# Designing a small binder for a transposase

The target is a transposase, an enzyme that moves DNA segments, and the sequence here may cover just one domain.

Target sequence: MLGDISGLEKIYIVCGYTDMRKSIDGLCAIVEDQLKMDPASSALFLFCGRRRDRIKALFREPDGFVLIYKRLSVRGGYQWPRKQSEVRNLSWREFDWLMSGIDIDQPKAIKAE

Starting binder, a 75-residue miniprotein: MIDIPAEEVRVEEVEDDEGDVYAGVLYRPPNRKYVLIEPPSDADWYIIHELDNGDVFLRFSENGKTVEILIRKVQ

Predicted starting complex, target first:
Amino acid sequence: MLGDISGLEKIYIVCGYTDMRKSIDGLCAIVEDQLKMDPASSALFLFCGRRRDRIKALFREPDGFVLIYKRLSVRGGYQWPRKQSEVRNLSWREFDWLMSGIDIDQPKAIKAE
Amino acid sequence: MIDIPAEEVRVEEVEDDEGDVYAGVLYRPPNRKYVLIEPPSDADWYIIHELDNGDVFLRFSENGKTVEILIRKVQ
């Protein structure tokens, strides 16, 4: 039980903001009811608060659900997508950029194959 | 790792005045009062694993070290 996300098949980002008062049950309800997706799938679901200085991540392990909370301890904020889509699939590279504070919609950041 | 037996355990979420949401774990050891345990207010991250068997595992940063706490549901 390590909270290890490296084995998950998909990364989904919930665009816009999410009420950060949601617990595991509340976030599961968002995935099921709003996104029409299965929170127990092999996927990491990412949510961001309206201040963009904190995220929650939700995923299922064989024996339960895991909630990860991370707060940016320095200035700035996550460059969170605000596009029309309620959910967006990320590559692991885009995930790394997002967690580093880089805007994943910036064309200048895309030079690798 | 700290291992705490509890007859009741659940995740509680608390919002501070700035809109930061912290998770705490509310639990009651046998024959004891309820206890709320939370990551420090300045923690950069925490992880909560709510297991199907009723156990709750909490992991967070404190002073550059990782603290791991298992609240083990007992009957």

The site centers on a target strand running from G64 to R71. Near one end lie the target's acidic E61 and D63, near the other its basic R51 and R54, and alongside is its M20 to S23 loop.

All structures and binding changes described here are computed predictions, not measurements. Each variant is made from the running best and compared with it, and its replacements are carried forward only if predicted binding improves. Residues belong to the binder unless assigned to the target.

## Charged residues around the site

The first variant is S41Q, at a loop serine that has a backbone-mediated hydrogen bond with target R71. The replacement leaves predicted affinity as it is. Q41 keeps the bond, which probably depends little on the side chain at this position.

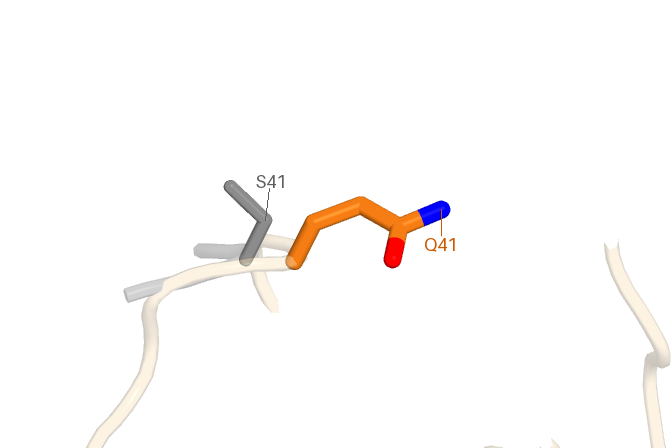
Close-up of S41Q, with the old side chain gray and the new one orange; target residues, blue in other close-ups, are too distant to appear. These views use one predicted model apiece and draw its polar contacts as dashes; some don't hold up in repeat predictions, and the text doesn't count them.

E15D shortens an acidic side chain in the binder's first strand, where glutamate has no consistent partner on the target. What this variant does to predicted binding is improve it, making it the running best. D15 forms a salt bridge with target R21, suggesting that the shorter chain places its charge better in this setting. Elsewhere, I48 settles against target L67, and H49 loses its packing against target E61.

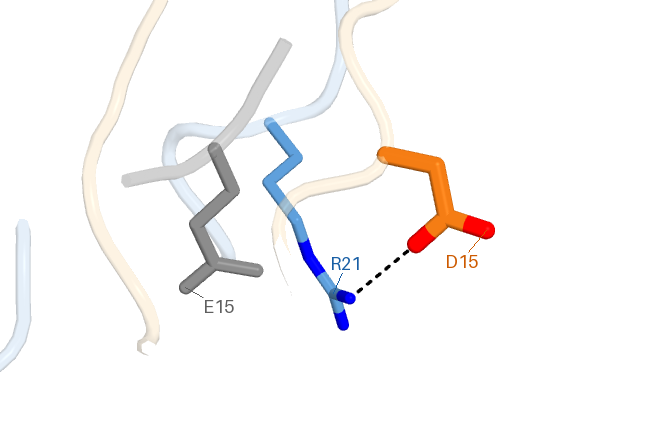
E15D beside target R21, with the old binder superimposed on the new pose.

H49K changes a histidine in the fourth strand that hydrogen-bonds to target E61 and D63 and rests against target G64 and V66. The predicted outcome is a gain of affinity, and K49 is kept. Lysine lies against all these residues and makes salt bridges with the acidic ones, while E50 gains contact with target I24. A full positive charge on a flexible chain probably suits this patch better than a mostly neutral histidine.

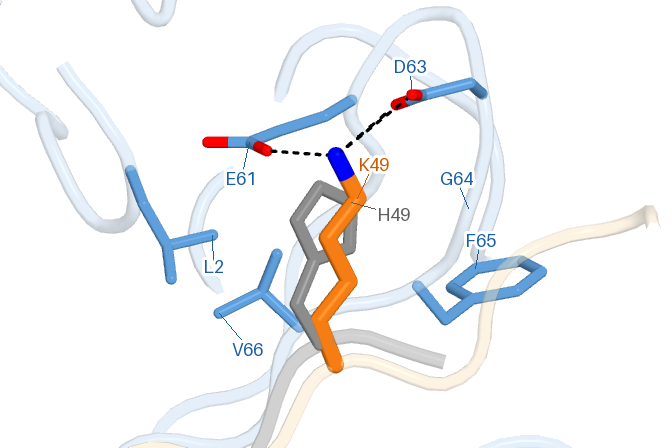
H49K with target L2, E61, D63, G64, F65 and V66.

## The loop beside the strand and the basic end

The next variant pairs E13M with Y46M. E13 lies against target R21 and S23, while Y46 meets target Y69 through both backbone hydrogen bonding and packing. Modelled binding remains comparable, so neither replacement is kept. M13 adds contact with target K22, and M46 preserves the tyrosine's interactions. Y22 also reaches target Y69, while D20 approaches the like-charged target D53, so small gains and costs may cancel.

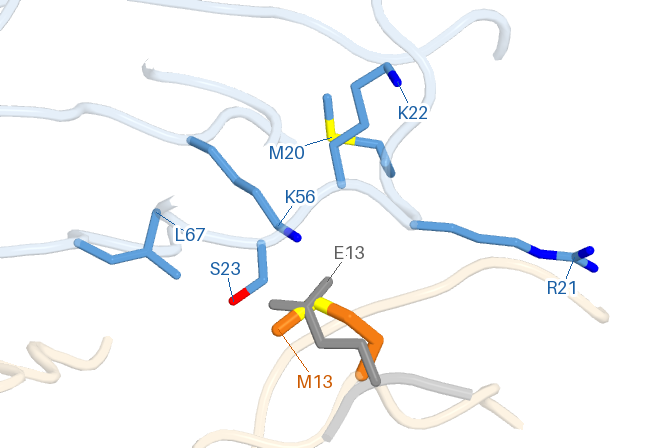
E13M with target M20 to S23, K56 and L67.

D44E lengthens a loop residue whose backbone hydrogen-bonds to the backbone of target R71. With D44E applied, binding is expected to be maintained. The bond persists, as one might expect of an interaction that uses neither side chain.

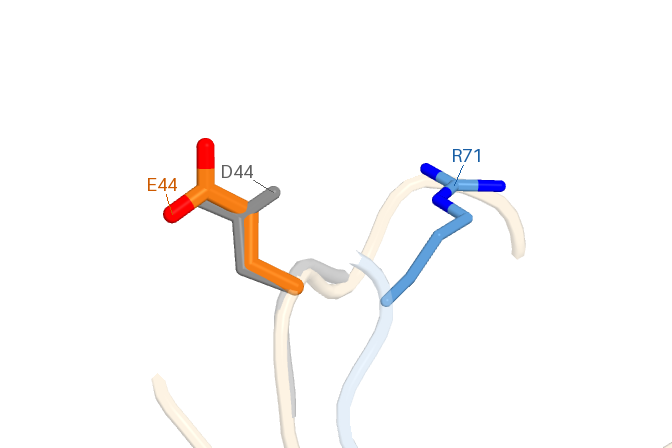
D44E beside target R71.

D20Q removes the charge from a second-strand residue that forms salt bridges with target R51 and R54. The replacement leaves predicted affinity unchanged. Q20 loses the bridges and only grazes target R54, so these pairings apparently contribute little overall. In general, the attraction within a salt bridge can be offset by the cost of taking its charges away from water.

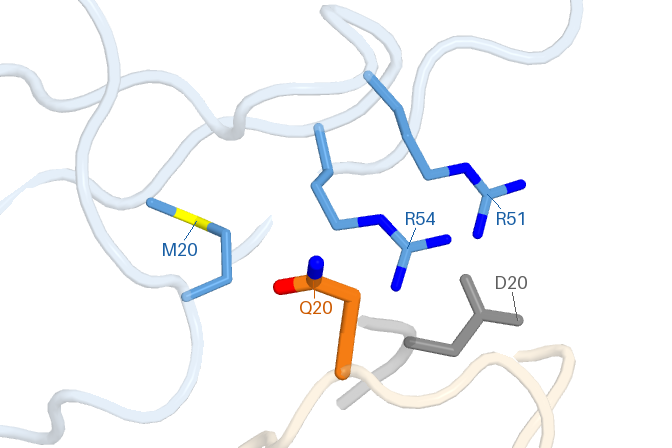
D20Q with target M20, R51 and R54.

E18D shortens a loop glutamate that just brushes target R51. What this does to computed binding is essentially nothing. D18 has no lasting contact with the target, and there was probably little to lose.

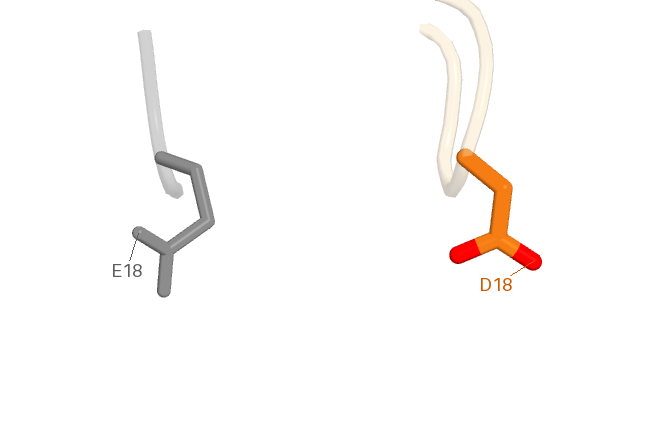
E18D, with the old binder superimposed on the new pose and no target residue near enough to show.

## Along the paired strands and their flanks

D52I puts a hydrophobic side chain in place of a loop aspartate that forms a salt bridge with target R60 and a backbone hydrogen bond with target D63. The predicted outcome is a loss of affinity. I52 keeps the backbone bond and leans on target D63, but the salt bridge is gone. Unlike the pairings made by D20, this one seems to matter.

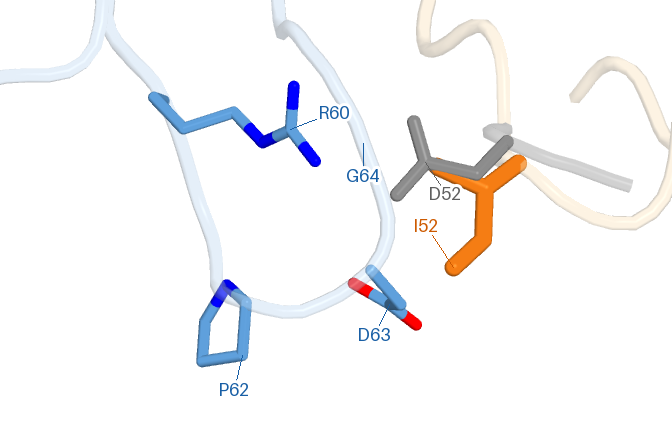
D52I with target R60, P62, D63 and G64.

D44H, I47T and L51M come together. D44 has its backbone bond to target R71, I47 sits against target L2 and I68, and L51 skims target D63 and G64. Modelled binding deteriorates. H44 and M51 behave like their predecessors, whereas T47 touches target L2 but no longer target I68. Losing that hydrophobic contact is a plausible cause, although no variant tests I47T alone.

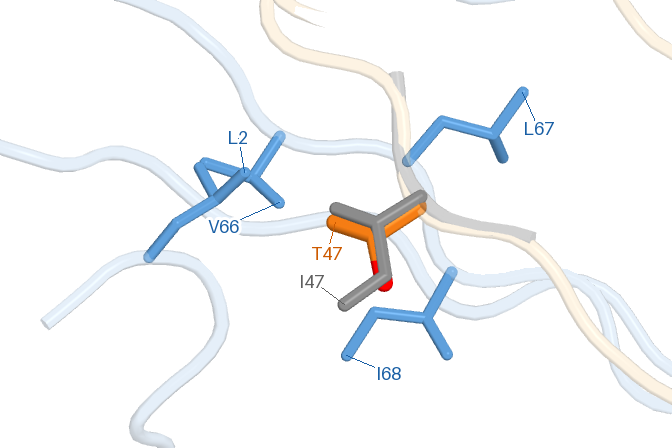
I47T with target L2, V66, L67 and I68.

Another variant combines E13M, D15E and G24K. E13 rests on target R21 and S23, D15 has both packing and a salt bridge with target R21, and G24 has no regular target contact. With these applied, predicted binding is enhanced, and all three enter the running best. M13 has the same neighbors as E13, E15 keeps the bridge without the packing, and K24 finds no stable partner. The contacts do not explain the gain.

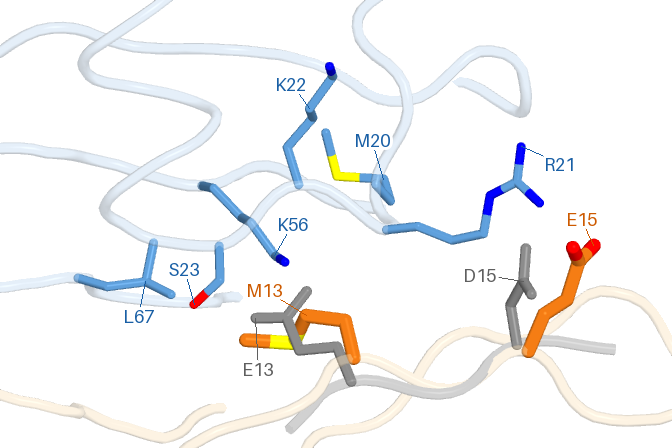
E13M and D15E with target M20 to S23, K56 and L67.

D44E now returns in this new background, where D44 still bonds to the backbone of target R71. The replacement leaves predicted affinity as it is. E44 makes the same backbone bond, again suggesting that either acid serves here.

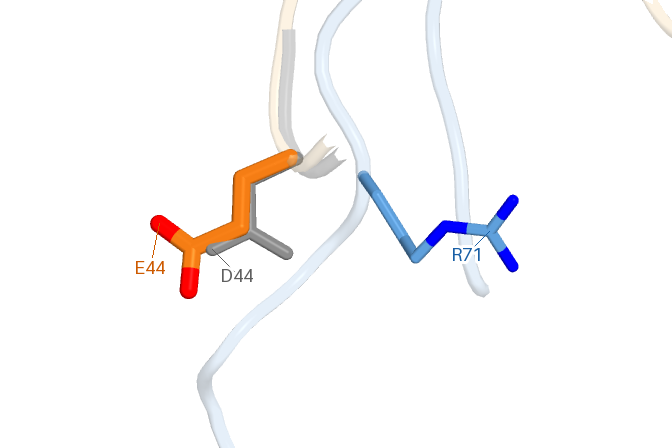
D44E next to target R71.

L51F introduces an aromatic ring where leucine makes only glancing contact with target D63 and G64. The effect on predicted binding is negligible. Both F51 and D52 now press against target D63, but a ring beside a charged loop residue probably offers little hydrophobic benefit.

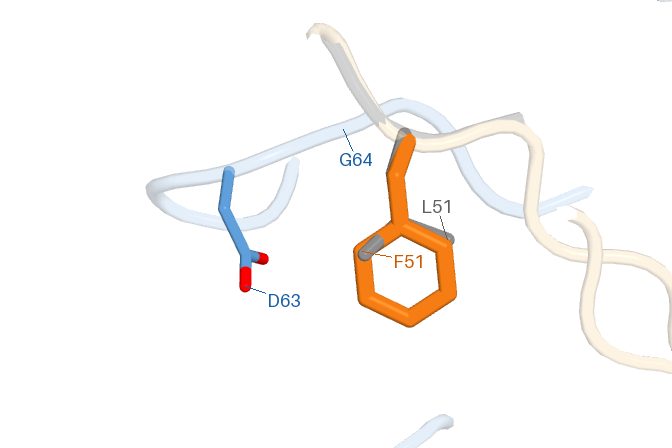
L51F with target D63 and G64.

Y46G removes the side chain of the tyrosine that lies against target Y69 and pairs with its backbone. The predicted outcome is a large loss of affinity. The backbone bond survives but the packing disappears, as do the contacts of M13 with target R21 and S23 and the salt bridge from E15 to target R21. Glycine is flexible and a poor strand former, so it may loosen the binder's sheet well beyond this position.

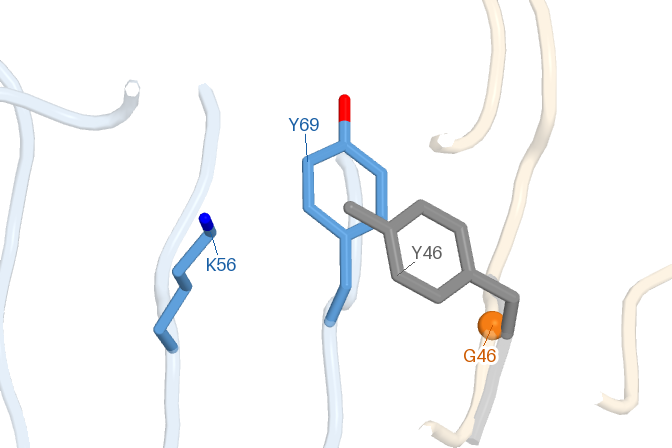
Y46G with target K56 and Y69.

M13I is tried with E50L. M13 touches target R21 and S23, while E50 pairs with the backbone of target F65, rests on target I24 and sits near the like-charged target D25. Computed binding declines. The new residues retain the packing and backbone bond, the charge clash is gone, and contacts appear from E18 to target R51 and from D52 to target D63. None of this accounts for the loss, which could stem from either replacement.

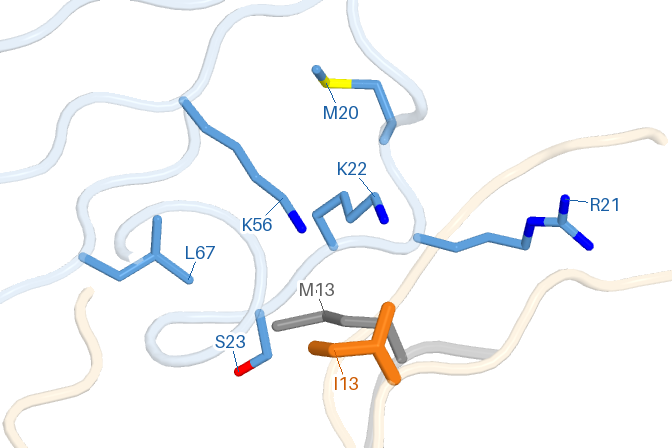
M13I with target M20 to S23, K56 and L67.

L51H places a polar ring at the leucine that lightly touches target D63 and G64. With L51H applied, binding is expected to hold steady. H51 hydrogen-bonds to target D63, and D52 gains packing there too. Taken with L51F, this suggests a tolerant position where extra contact adds little.

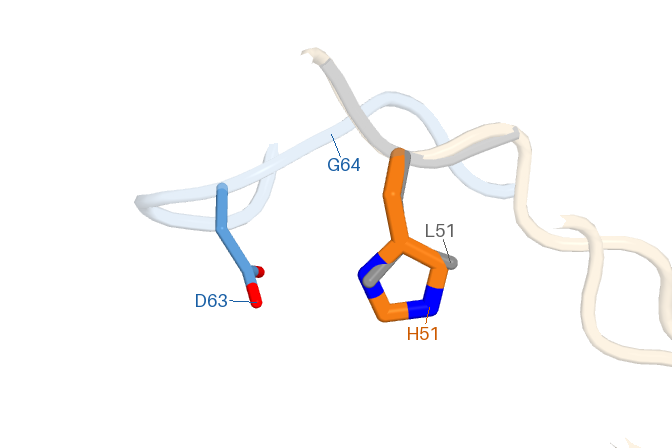
L51H with target D63 and G64.

## The middle of the interface and the surrounding loops

Y46L is combined with S61R. Y46 has its packing and backbone bond with target Y69, and S61, in the fifth strand, has no persistent target contact. The pair improves predicted affinity, and both are carried forward.

L46 keeps the backbone bond but not the packing, and M13 now reaches target Y69. R61 has no regular partner on the target. E18 gains a backbone-mediated bond with target R51, while D20 loses its bridge to target R54 and nears target D53. Leucine may support the strand, as glycine cannot, while making room for M13, but an indirect effect of R61 is also possible.

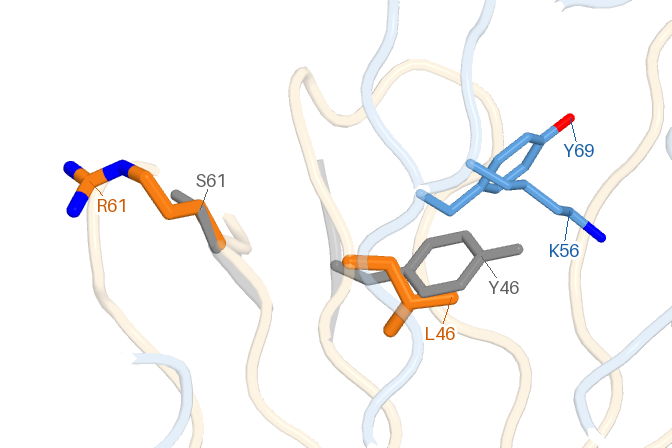
Y46L and S61R with target K56 and Y69.

D42R, A43H and D52E all alter loops. D42 has a backbone-mediated bond with target R71, A43 scarcely reaches that residue, and D52 engages target R60 and the backbone of target D63. What the variant does to predicted binding is reduce it.

E52 preserves the aspartate's interactions and H43 only grazes the target, but R42 brings a positive charge close to target R71. D44 loses its backbone bond there and R59 lets go of target L2, although W45 gains contact with target K70. Repulsion at this end of the strand is a reasonable suspect, though it is not tested alone.

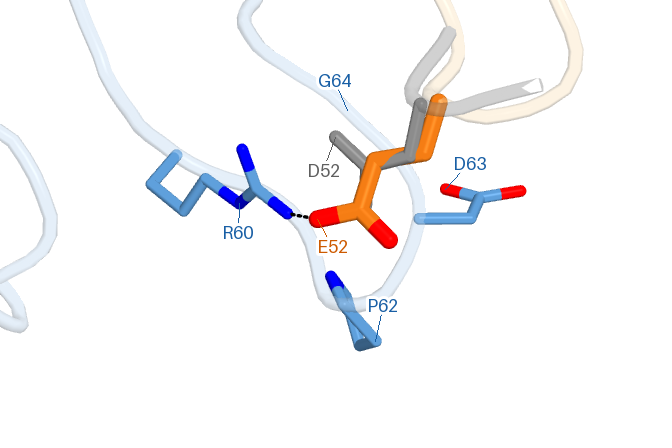
D52E with target R60, P62, D63 and G64.

M13S and I48F are next, again with D52E. M13 lies against target R21, S23 and Y69, I48 has packing and a backbone bond with target L67, and D52 holds target R60 and D63. The predicted outcome is a large loss of affinity.

S13 still touches target R21 but trades its other packing for hydrogen bonds to target K56 and the backbone of target K22. F48 and E52 keep their predecessors' contacts. A23 and L46 now meet target Y69, and D44 loses its bond to target R71. Lost methionine packing or a bulky F48 may shift the interface. D52E is also suspect, since both variants containing it lose that D44 bond.

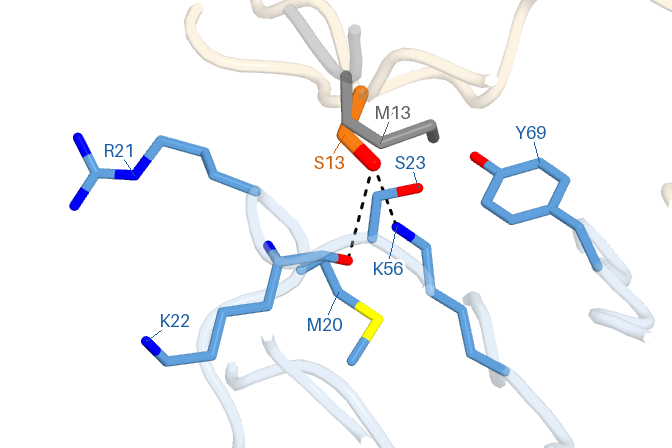
M13S with target M20 to S23, K56 and Y69.

E15D is tried again, now at a glutamate that rests against target R21 without a salt bridge. Modelled binding deteriorates. D15 likewise touches target R21 without bridging to it. M13 loses target Y69 and R59 loses target L2, although L46 gains contact with target Y69 and D20 bridges to target R54 and R71. The same replacement helped earlier, when it created a salt bridge, so the preferred length here seems to depend on the rest of the binder.

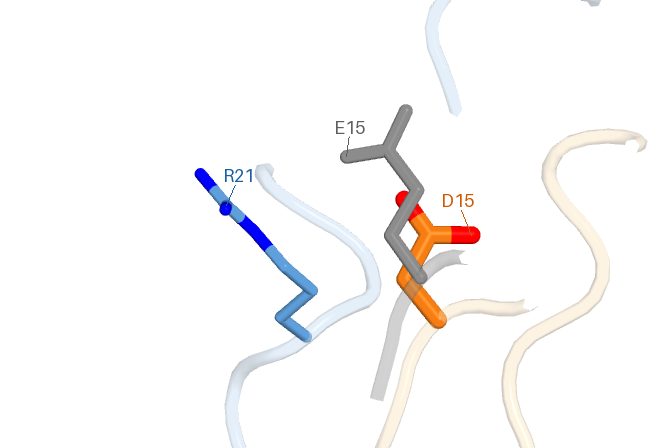
E15D beside target R21.

## The whole interface

The best design overall is the Y46L and S61R variant: MIDIPAEEVRVEMVEDDEGDVYAKVLYRPPNRKYVLIEPPSDADWLIIKELDNGDVFLRFRENGKTVEILIRKVQ

It differs from the start by E13M, G24K, Y46L, H49K and S61R, with position 15 back at glutamate. Its predicted binding is far better than that of the starting design, and its interface is modelled with confidence.

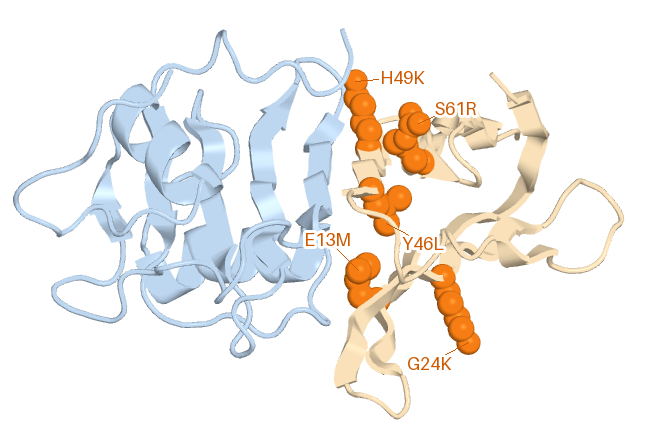
The final complex, with the target pale blue, the binder pale orange and side chains that differ from the start as orange spheres.

The predictions favor a binder that pairs with the target's strand, using the backbones of positions 44, 46, 48, 50 and 52 to meet target R71, Y69, L67, F65 and D63. On that framework, the clearest side-chain preferences are lysine at 49 for target E61 and D63, aspartate at 52 for target R60, and a substantial side chain such as leucine or tyrosine at 46. Combined replacements give weaker support to isoleucine at 47 against target L2 and I68, and to methionine at 13 between the target's loop and its Y69. An acid at 15 faces target R21, with its best length depending on context.

The predictions argue against glycine at 46 and against exchanging the charge at 52 for a hydrophobic group. More tentatively, they disfavor a positive charge at 42 and small polar residues at 13 or 47. The single replacements tried at 18, 20, 41, 44 and 51 change predicted binding little, so these positions appear to offer some freedom as long as the strand pairing stays intact.